The target was the VIT domain of mouse von Willebrand factor A domain-containing protein 5B2.

Target sequence: MPGLYCPTSWTPLPLTDSCVRAYAKGPCLSLRARLTYHNPQPQPVEGVFVYPLAEAEVVSGFEAEAAGRRVSFQLHSRRRSQAACCRALGPGLGTSTPRRCAQGHLVLNLAQARSTLVLPTGLVAAAGTMTVTLCSSR

Starting antibody Fv: VH: QVQLVQSGAEVKKPGASVKVSCKASGYTFTDYSIHWVRQAPGQGLEWMGRIDLNSDETKYAPRLQDRVTMTRDTSTSTVYMELSSLRSEDTAVYYCARINHRGPEDYWGQGTTVTVSS VL: DVVMTQSPLSLPVTLGQPASISCKSSQSIDEDSIINTLHWFQQRPGQSPRRLIYKISNRDSGVPDRFSGSGSGTDFTLKISRVEAEDVGVYYCMQAGIFTLTFGQGTRLEIK

Here is the predicted structure of the unmutated complex.
């Protein structure tokens, strides 16, 4: 279910490497995952990362990297959707669309209840790879 | 030239299973997903599920999840849909389809009539 | 989960006159959305479905320019500027989500 997809027909890109680390601190469990995907297609693919959220799971960070280019998202709760970083962009109106803040970070508002996180990652070059780093806790 | 050619009509009794084939040609078989859609007589279109032909990943409509199985054979470029525990309300025309959600051109098989009767 | 509601369900039209079919989605669909989109299909009598419009407003290959799609949010419209005899059939809107498809009930277009 979790994966990097081409939204043309929602075909998954093959996962070629994974490293998942879990940290337990009292009742809290934190996860850091680094996942590498390959684009076997003869043309570039605009990637979309799909991640089902476990009950009470909060994603705190997300980063996608391909060919030296990086895309990162600051993920905010409903209460703090307009941090100082996003003040110059005005209020966020898109529910599933990241918005760029004045400091250049993409900000996704998680104020609406969702069971699946969907993040645009950018281009994966033909025969290239993309590495996704995800941080979450429960 | 992209073509989806389906197997012929089937007559089945309640409780049996049916397996419909969809042979793809004219493109790289594993680059796309195939959807299955059925249409009961005089009724609208009902999505049954999809299979991704590279990863073999499937997603089924919740109402059918316990009875439907989709498989593929990459050596023959053929997709299969199997529906078990047939009932009279499963009488329908069954279509396979390849759909591009972001650009032009969709392709549909010719349809396969499945009749479930005593 | 997603419900697509079409109106009217039956649409008698005089040849050469315009026709308009409405589709309402239980979930919002924006033109720039990456998680969902909306398509329009035609099914002529005895034939497989054929897509007319993809991503709300884009005509598919070989579709006459008398067909157009529009809409945003939850409300979408398929228009035929001048109905021809070959347009007889059933028209479906369809929401395409991640992996899944949901059809409306269909609108039967007939020449009166």
């Amino acid at each position: 279910m979790p994966g990097l997809y081409c939204p043309t027909s929602w075909t998954p890109l093959p996962l070629t490497d994974s490293c998942v680390r879990a940290y337990a601190k009292g009742p809290c469990l934190s996860l850091r995952a680094r996942l590498t995907y390959h684009n076997p297609q003869p043309q570039p693919v605009e990637g979309v990362f799909v991640y089902p959220l476990a009950e009470a799971e909060v994603v705190s960070g997300f980063e996608a990297e391909a060919a030296g280019r990086r895309v990162s998202f600051q993920l905010h709760s409903r209460r703090r959707s307009q941090a100082a970083c996003c003040r110059a962009l005005g209020p966020g109106l898109g529910t599933s669309t990241p918005r760029r803040c004045a400091q250049g970070h993409l900000v996704l508002n998680l104020a609406q209840a969702r069971s699946t996180l969907v993040l645009p990652t950018g281009l994966v070059a033909a025969a290239g790879t993309m590495t996704v780093t995800l941080c979450s806790s429960r | 030239q992209v073509q989806l050619v389906q197997s012929g009509a089937e007559v089945k009794k309640p409780g049996a299973s049916v397996k419909v084939s969809c042979k793809a040609s004219g493109y790289t078989f594993t680059d796309y997903s195939i959807h299955w859609v059925r249409q009961a007589p005089g009724q609208g279109l009902e999505w049954m599920g999809r299979i991704d032909l590279n990863s073999d990943e499937t997603k089924y409509a919740p109402r059918l999840q316990d009875r439907v199985t989709m498989t593929r054979d990459t050596s023959t470029s053929t997709v299969y849909m199997e529906l078990s525990s047939l009932r009279s309300e499963d009488t329908a025309v069954y279509y396979c389809a390849r759909i591009n959600h972001r650009g032009p051109e969709d392709y549909w098989g010719q349809g396969t009539t499945v009749t479930v009767s005593s | 989960d997603v419900v697509m509601t079409q109106s009217p369900l039956s649409l008698p039209v005089t040849l050469g006159q315009p026709a308009s079919i409405s589709c309402k989605s239980s979930q919002s669909i924006d033109e720039d959305s990456i998680i969902n989109t909306l398509h329009w299909f035609q099914q002529r009598p005895g034939q497989s479905p054929r897509r007319l419009i993809y991503k709300i407003s884009n005509r598919d290959s070989g579709v006459p320019d008398r067909f157009s799609g529009s809409g945003s949010g939850t409300d979408f419209t398929l228009k035929i500027s001048r109905v021809e005899a070959e347009d007889v059939g059933v028209y479906y809107c369809m929401q395409a989500g991640i992996f899944t498809l949901t059809f409306g009930q269909g609108t039967r277009l007939e020449i009166k």

Residues are numbered sequentially along each chain. The site centred on the target's Tyr5 to Pro12 stretch, where a Pro7–Thr8–Ser9 loop lay between strand residues, and extended to Val118 and Pro120. At the start, the heavy chain followed this stretch, with heavy Arg50 and His101 hydrogen bonding to the backbones of target Trp10 and Thr8, respectively. Light Ile34, Ile35, Ile98 and Phe99 covered a hydrophobic patch formed by target Tyr5, Trp10, Val118 and Pro120. All structures and binding effects here were computed, not measured.

## Design 1: heavy S33Y and R102I

This variant was predicted to bind worse than the starting Fv, which remained the parent sequence. Heavy Ser33 had grazed target Ser9 and Thr11, and heavy Arg102 had rested against target Pro7 and Thr8. No reliable pose emerged, so crowding by the much larger tyrosine was only a possible explanation.

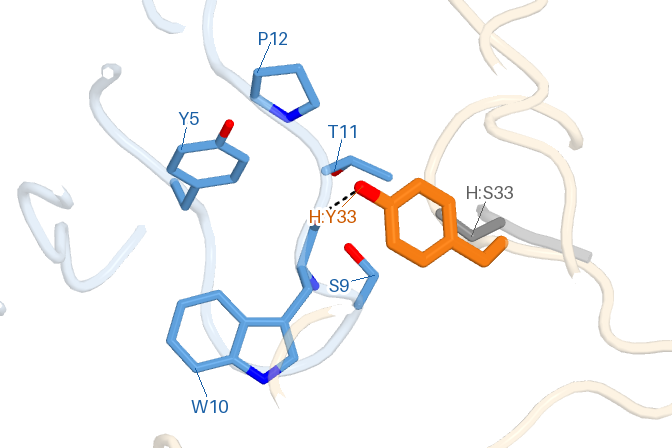
Heavy S33Y, with the old side chain gray, the new one orange, and target residues including Ser9, Trp10 and Thr11 blue. Here and below, any dashes link polar atoms that lie close in one sampled model; the text follows the consensus of the predictions, so the two can differ.

## Design 2: light G97Q

With light G97Q, the modelled complex was tighter, and this became the parent sequence. Glutamine, like glycine, only brushed target Trp10, so its own contacts did not explain the gain. Elsewhere, heavy Tyr32 and Ser33 gained contacts with target Ser9 while light Ile34 left target Pro120, suggesting a small shift in how the Fv sat.

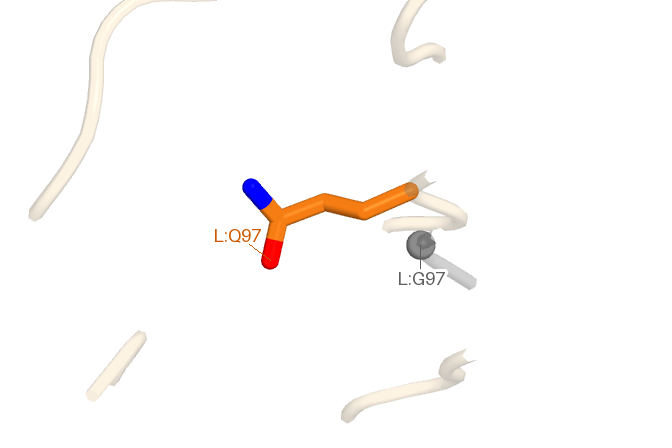
Light G97Q, with no target residue near enough to be drawn.

## Design 3: heavy S33A, light I35V

Predicted affinity for this pair was slightly up, and both mutations were kept. Heavy Ala33 lost serine's side-chain hydrogen bond to target Ser9 but retained the backbone one. Light Val35 still met target Val118 and added Thr95, while heavy Arg102 lost a salt bridge to target Glu46. Neither mutation could be credited alone.

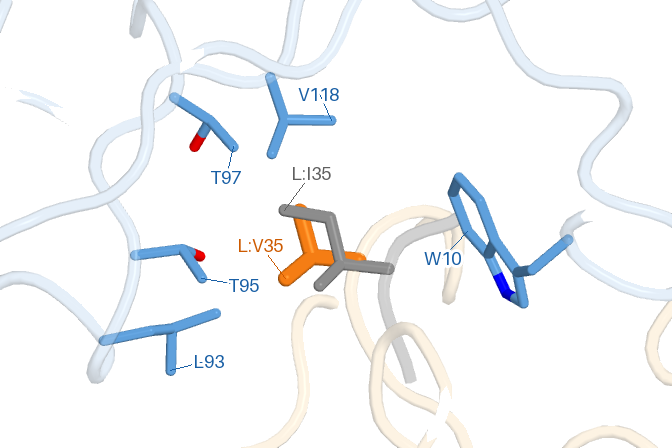
Light I35V with target Trp10, Thr95 and Val118.

## Design 4: heavy A33T and D52A, light V35I

After these mutations, the Fv showed a computed affinity gain and became the parent sequence. Where alanine had offered only its backbone, heavy Thr33 packed against target Ser9 and hydrogen bonded to its backbone and to target Thr11. Heavy Ala52 stayed on target Pro12, a nonpolar ring that plausibly suited a methyl group better than a carboxylate. The restored light Ile35 kept target Val118 but dropped Thr95. Heavy Asn54 and Glu57 gained hydrogen bonds to target Pro12 and Tyr5, respectively.

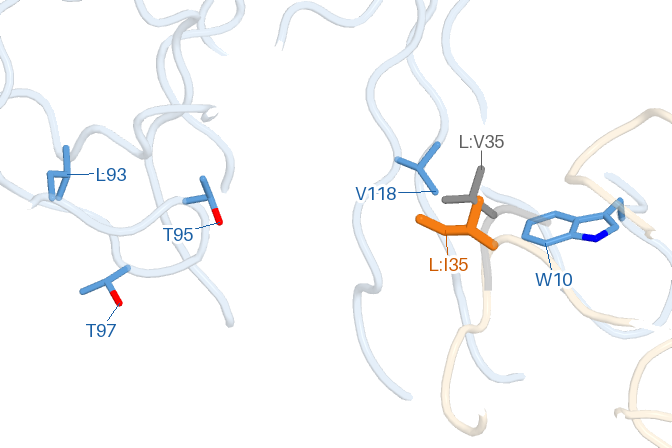
Light V35I with target Trp10, Thr95 and Val118.

## Design 5: heavy T33N and H101P

These mutations made the Fv a predicted inferior binder to the parent sequence and were dropped. Heavy Asn33 bonded to the backbones of target Ser9 and Trp10, while heavy Arg50 lost its bond to that tryptophan. Heavy Pro101, which had no amide hydrogen, packed against the target loop but lost histidine's backbone bond to target Thr8. Either loss might have mattered.

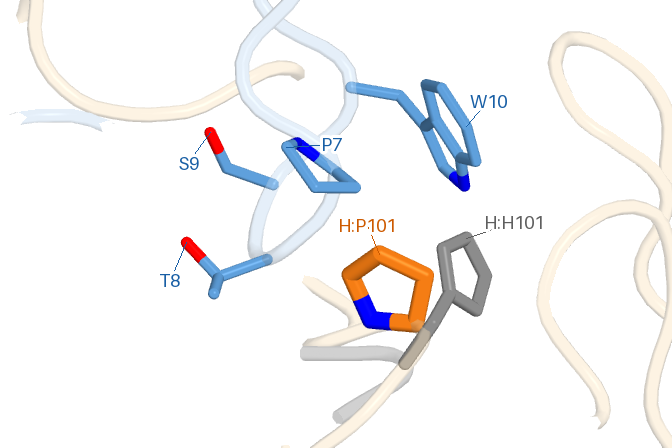
Heavy H101P with target Pro7 to Trp10, the old binder overlaid on the new pose.

## Design 6: heavy D31G and H101N

This variant was predicted to bind about as well as the parent sequence, which stayed. Heavy position 31 remained peripheral. Heavy Asn101 kept the backbone bond to target Thr8 without histidine's packing. New contacts from light Val2 and Gln27 to target Ala111 may have offset the loss.

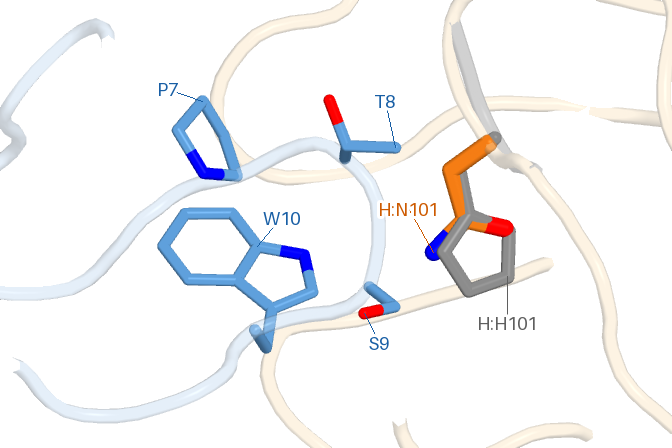
Heavy H101N with target Pro7 to Trp10, the old binder overlaid on the new pose.

## Design 7: heavy T33A, light Q97E

When these mutations were introduced, modelled binding was essentially unchanged, and neither was kept. Heavy Ala33 gave up threonine's side-chain contacts, leaving a backbone bond to target Ser9. Light Glu97 formed a salt bridge with target Arg114 that neutral glutamine could not, perhaps compensating.

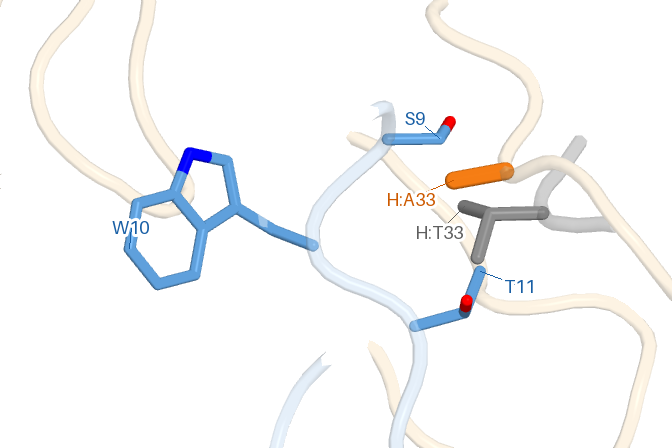
Heavy T33A with target Ser9, Trp10 and Thr11.

## Design 8: heavy N100Q and H101P

Predicted affinity came out roughly flat, leaving the parent sequence in place. Heavy Gln100 lay against target Thr8 as asparagine had. Heavy Pro101 again lost the backbone bond to that threonine, but this time heavy Arg102 supplied one, which may explain why proline was tolerated.

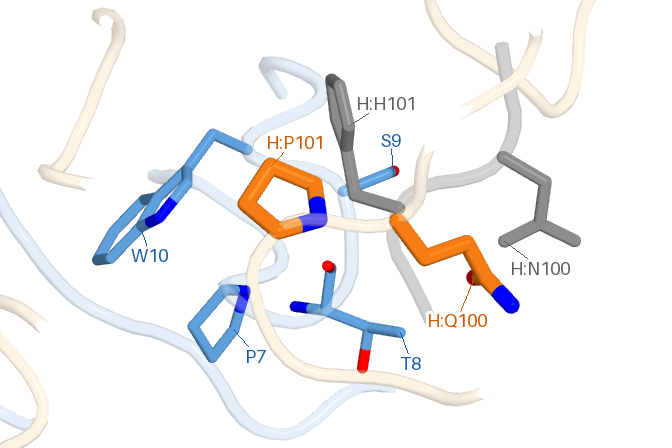
Heavy N100Q and H101P with target Pro7 to Trp10.

## Design 9: heavy D31N and T33N

After these mutations, the Fv showed a slight loss in predicted affinity and was set aside. Heavy Asn31 engaged target Thr11 and Gln41, which aspartate had only skimmed. Heavy Asn33 kept threonine's hydrogen-bond partners and added the backbone of target Trp10, which heavy Arg50 again released. The repeat suggested that asparagine displaced the arginine.

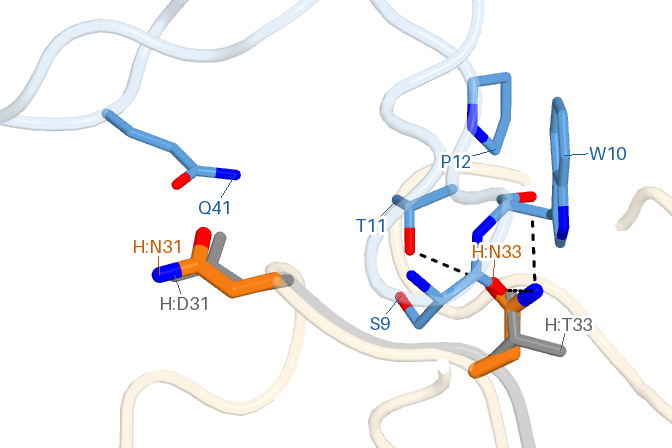
Heavy D31N and T33N with target Ser9 to Pro12 and Gln41.

## Design 10: heavy R102T

Heavy R102T left expected binding on par with the parent sequence and was not retained. Threonine preserved the packing against target Pro7 and Thr8 and added a hydrogen bond to the latter, while heavy His101 lost target Ser9. Arginine's length and charge appeared dispensable.

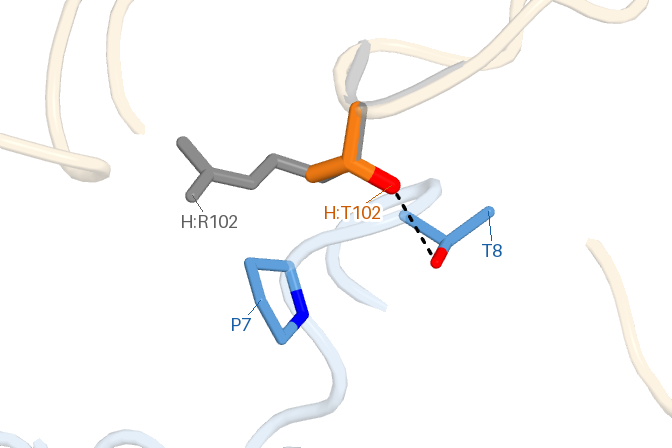
Heavy R102T with target Pro7 and Thr8, the old binder overlaid on the new pose.

## Design 11: heavy T33Y and N54R

This variant was predicted to bind far worse and was discarded. Heavy Thr33 had bonded to target Ser9 and Thr11, and heavy Asn54 to the backbone of target Pro12. The new complex could not be placed with confidence. Tyrosine at heavy 33 had now accompanied that result twice, hinting at limited room, although the arginine could have contributed.

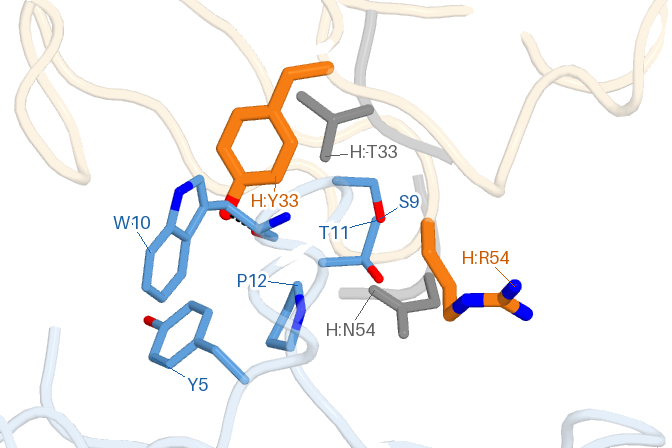
Heavy T33Y and N54R with target Tyr5 and Ser9 to Pro12.

## Design 12: heavy T33L, light Q97R

With this pair, the modelled complex was far weaker, and the parent sequence stood. Heavy Leu33 lay against target Ser9, Trp10 and Thr11 but made none of threonine's hydrogen bonds, and heavy Arg50 lost its bond to target Trp10. Light Arg97, like glutamine, scarcely reached the target. A bulky nonpolar group against polar backbone was a plausible cause, though the added charge could not be excluded.

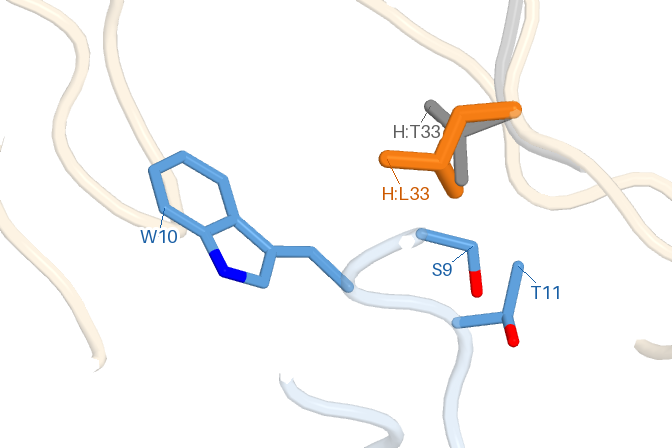
Heavy T33L with target Ser9, Trp10 and Thr11, the old binder overlaid on the new pose.

## Design 13: heavy D31G, light I98M

Computed affinity edged slightly up, and this became the parent sequence. Heavy Gly31 stayed at the rim. Light Met98 kept isoleucine's hydrophobic contacts with target Trp10 and Val118, but lost target Val50 and a backbone hydrogen bond to the tryptophan. The contacts did not explain the gain.

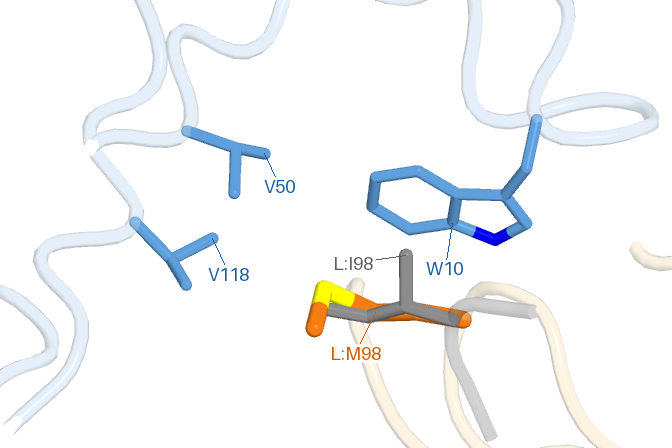
Light I98M with target Trp10, Val50 and Val118, the old binder overlaid on the new pose.

## Design 14: heavy Y32V and H101M, light I34H

After these mutations, predicted affinity fell below that of the parent sequence, so none was kept. Heavy position 32 remained marginal, and heavy Met101 reproduced histidine's contacts with target Thr8. The more polar light His34 lost isoleucine's packing against target Val48, and heavy Thr33 lost its bond to target Thr11. Both losses could have contributed.

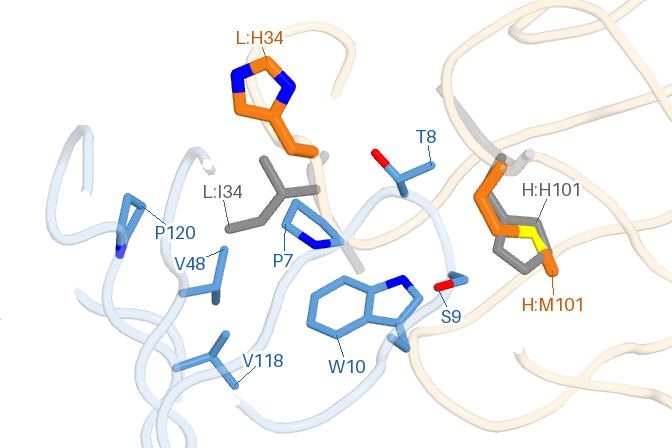
Heavy H101M and light I34H with target residues including Thr8, Trp10 and Val48.

## Design 15: heavy G31D and T33S, light M98I

These mutations left the Fv about level with the parent sequence in predicted binding and were not adopted. Heavy Asp31 remained peripheral, and light Ile98 regained its backbone bond to target Trp10. Heavy Ser33 bonded to target Ser9 but no longer to Thr11. Only that serine distinguished this sequence from design 4, suggesting that it could stand in for threonine.

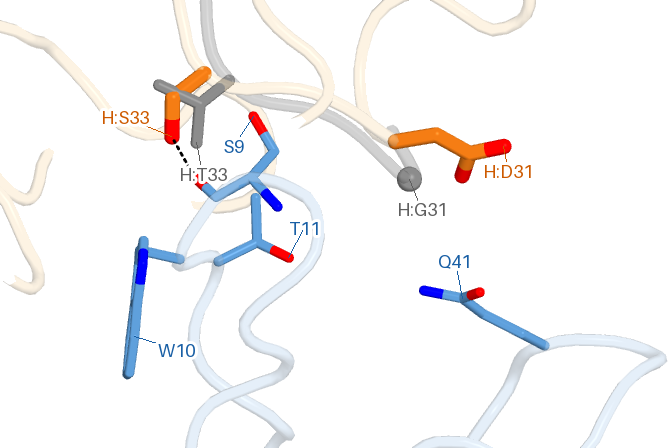
Heavy G31D and T33S with target Ser9, Trp10, Thr11 and Gln41.

## Final design and target preferences

Design 13 was the best overall, carrying heavy D31G, S33T and D52A with light G97Q and I98M. It was predicted to bind far better than the start, with moderate confidence in its interface.

Final sequence: VH: QVQLVQSGAEVKKPGASVKVSCKASGYTFTGYTIHWVRQAPGQGLEWMGRIALNSDETKYAPRLQDRVTMTRDTSTSTVYMELSSLRSEDTAVYYCARINHRGPEDYWGQGTTVTVSS VL: DVVMTQSPLSLPVTLGQPASISCKSSQSIDEDSIINTLHWFQQRPGQSPRRLIYKISNRDSGVPDRFSGSGSGTDFTLKISRVEAEDVGVYYCMQAQMFTLTFGQGTRLEIK

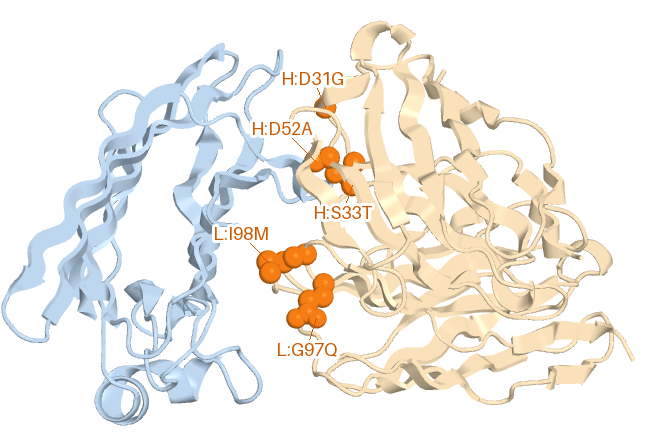
The final complex, with the target pale blue, the binder pale orange and side chains changed from the start as orange spheres.

The predictions favored a small residue at heavy 33, facing target Ser9 and Thr11: threonine, serine or alanine. They also favored alanine over aspartate at heavy 52, against target Pro12, the only difference between design 15 and design 2. Glutamine at light 97 helped on its own, apparently indirectly.

Hydrogen bonds to the target backbone appeared to anchor the heavy chain, particularly from heavy Arg50 to target Trp10 and from heavy 101 or 102 to target Thr8. Side chains at those last two heavy positions could vary. Heavy Glu57 bonded to target Tyr5, while hydrophobic residues at light 34, 35, 98 and 99 covered target Val48, Val118, Trp10 and Tyr5.

The predictions disfavored designs with tyrosine, leucine or, less strongly, asparagine at heavy 33, designs that lost the heavy Arg50 bond to target Trp10, and possibly a polar residue at light 34. Each of these cautions came from combined mutations and remained an inference.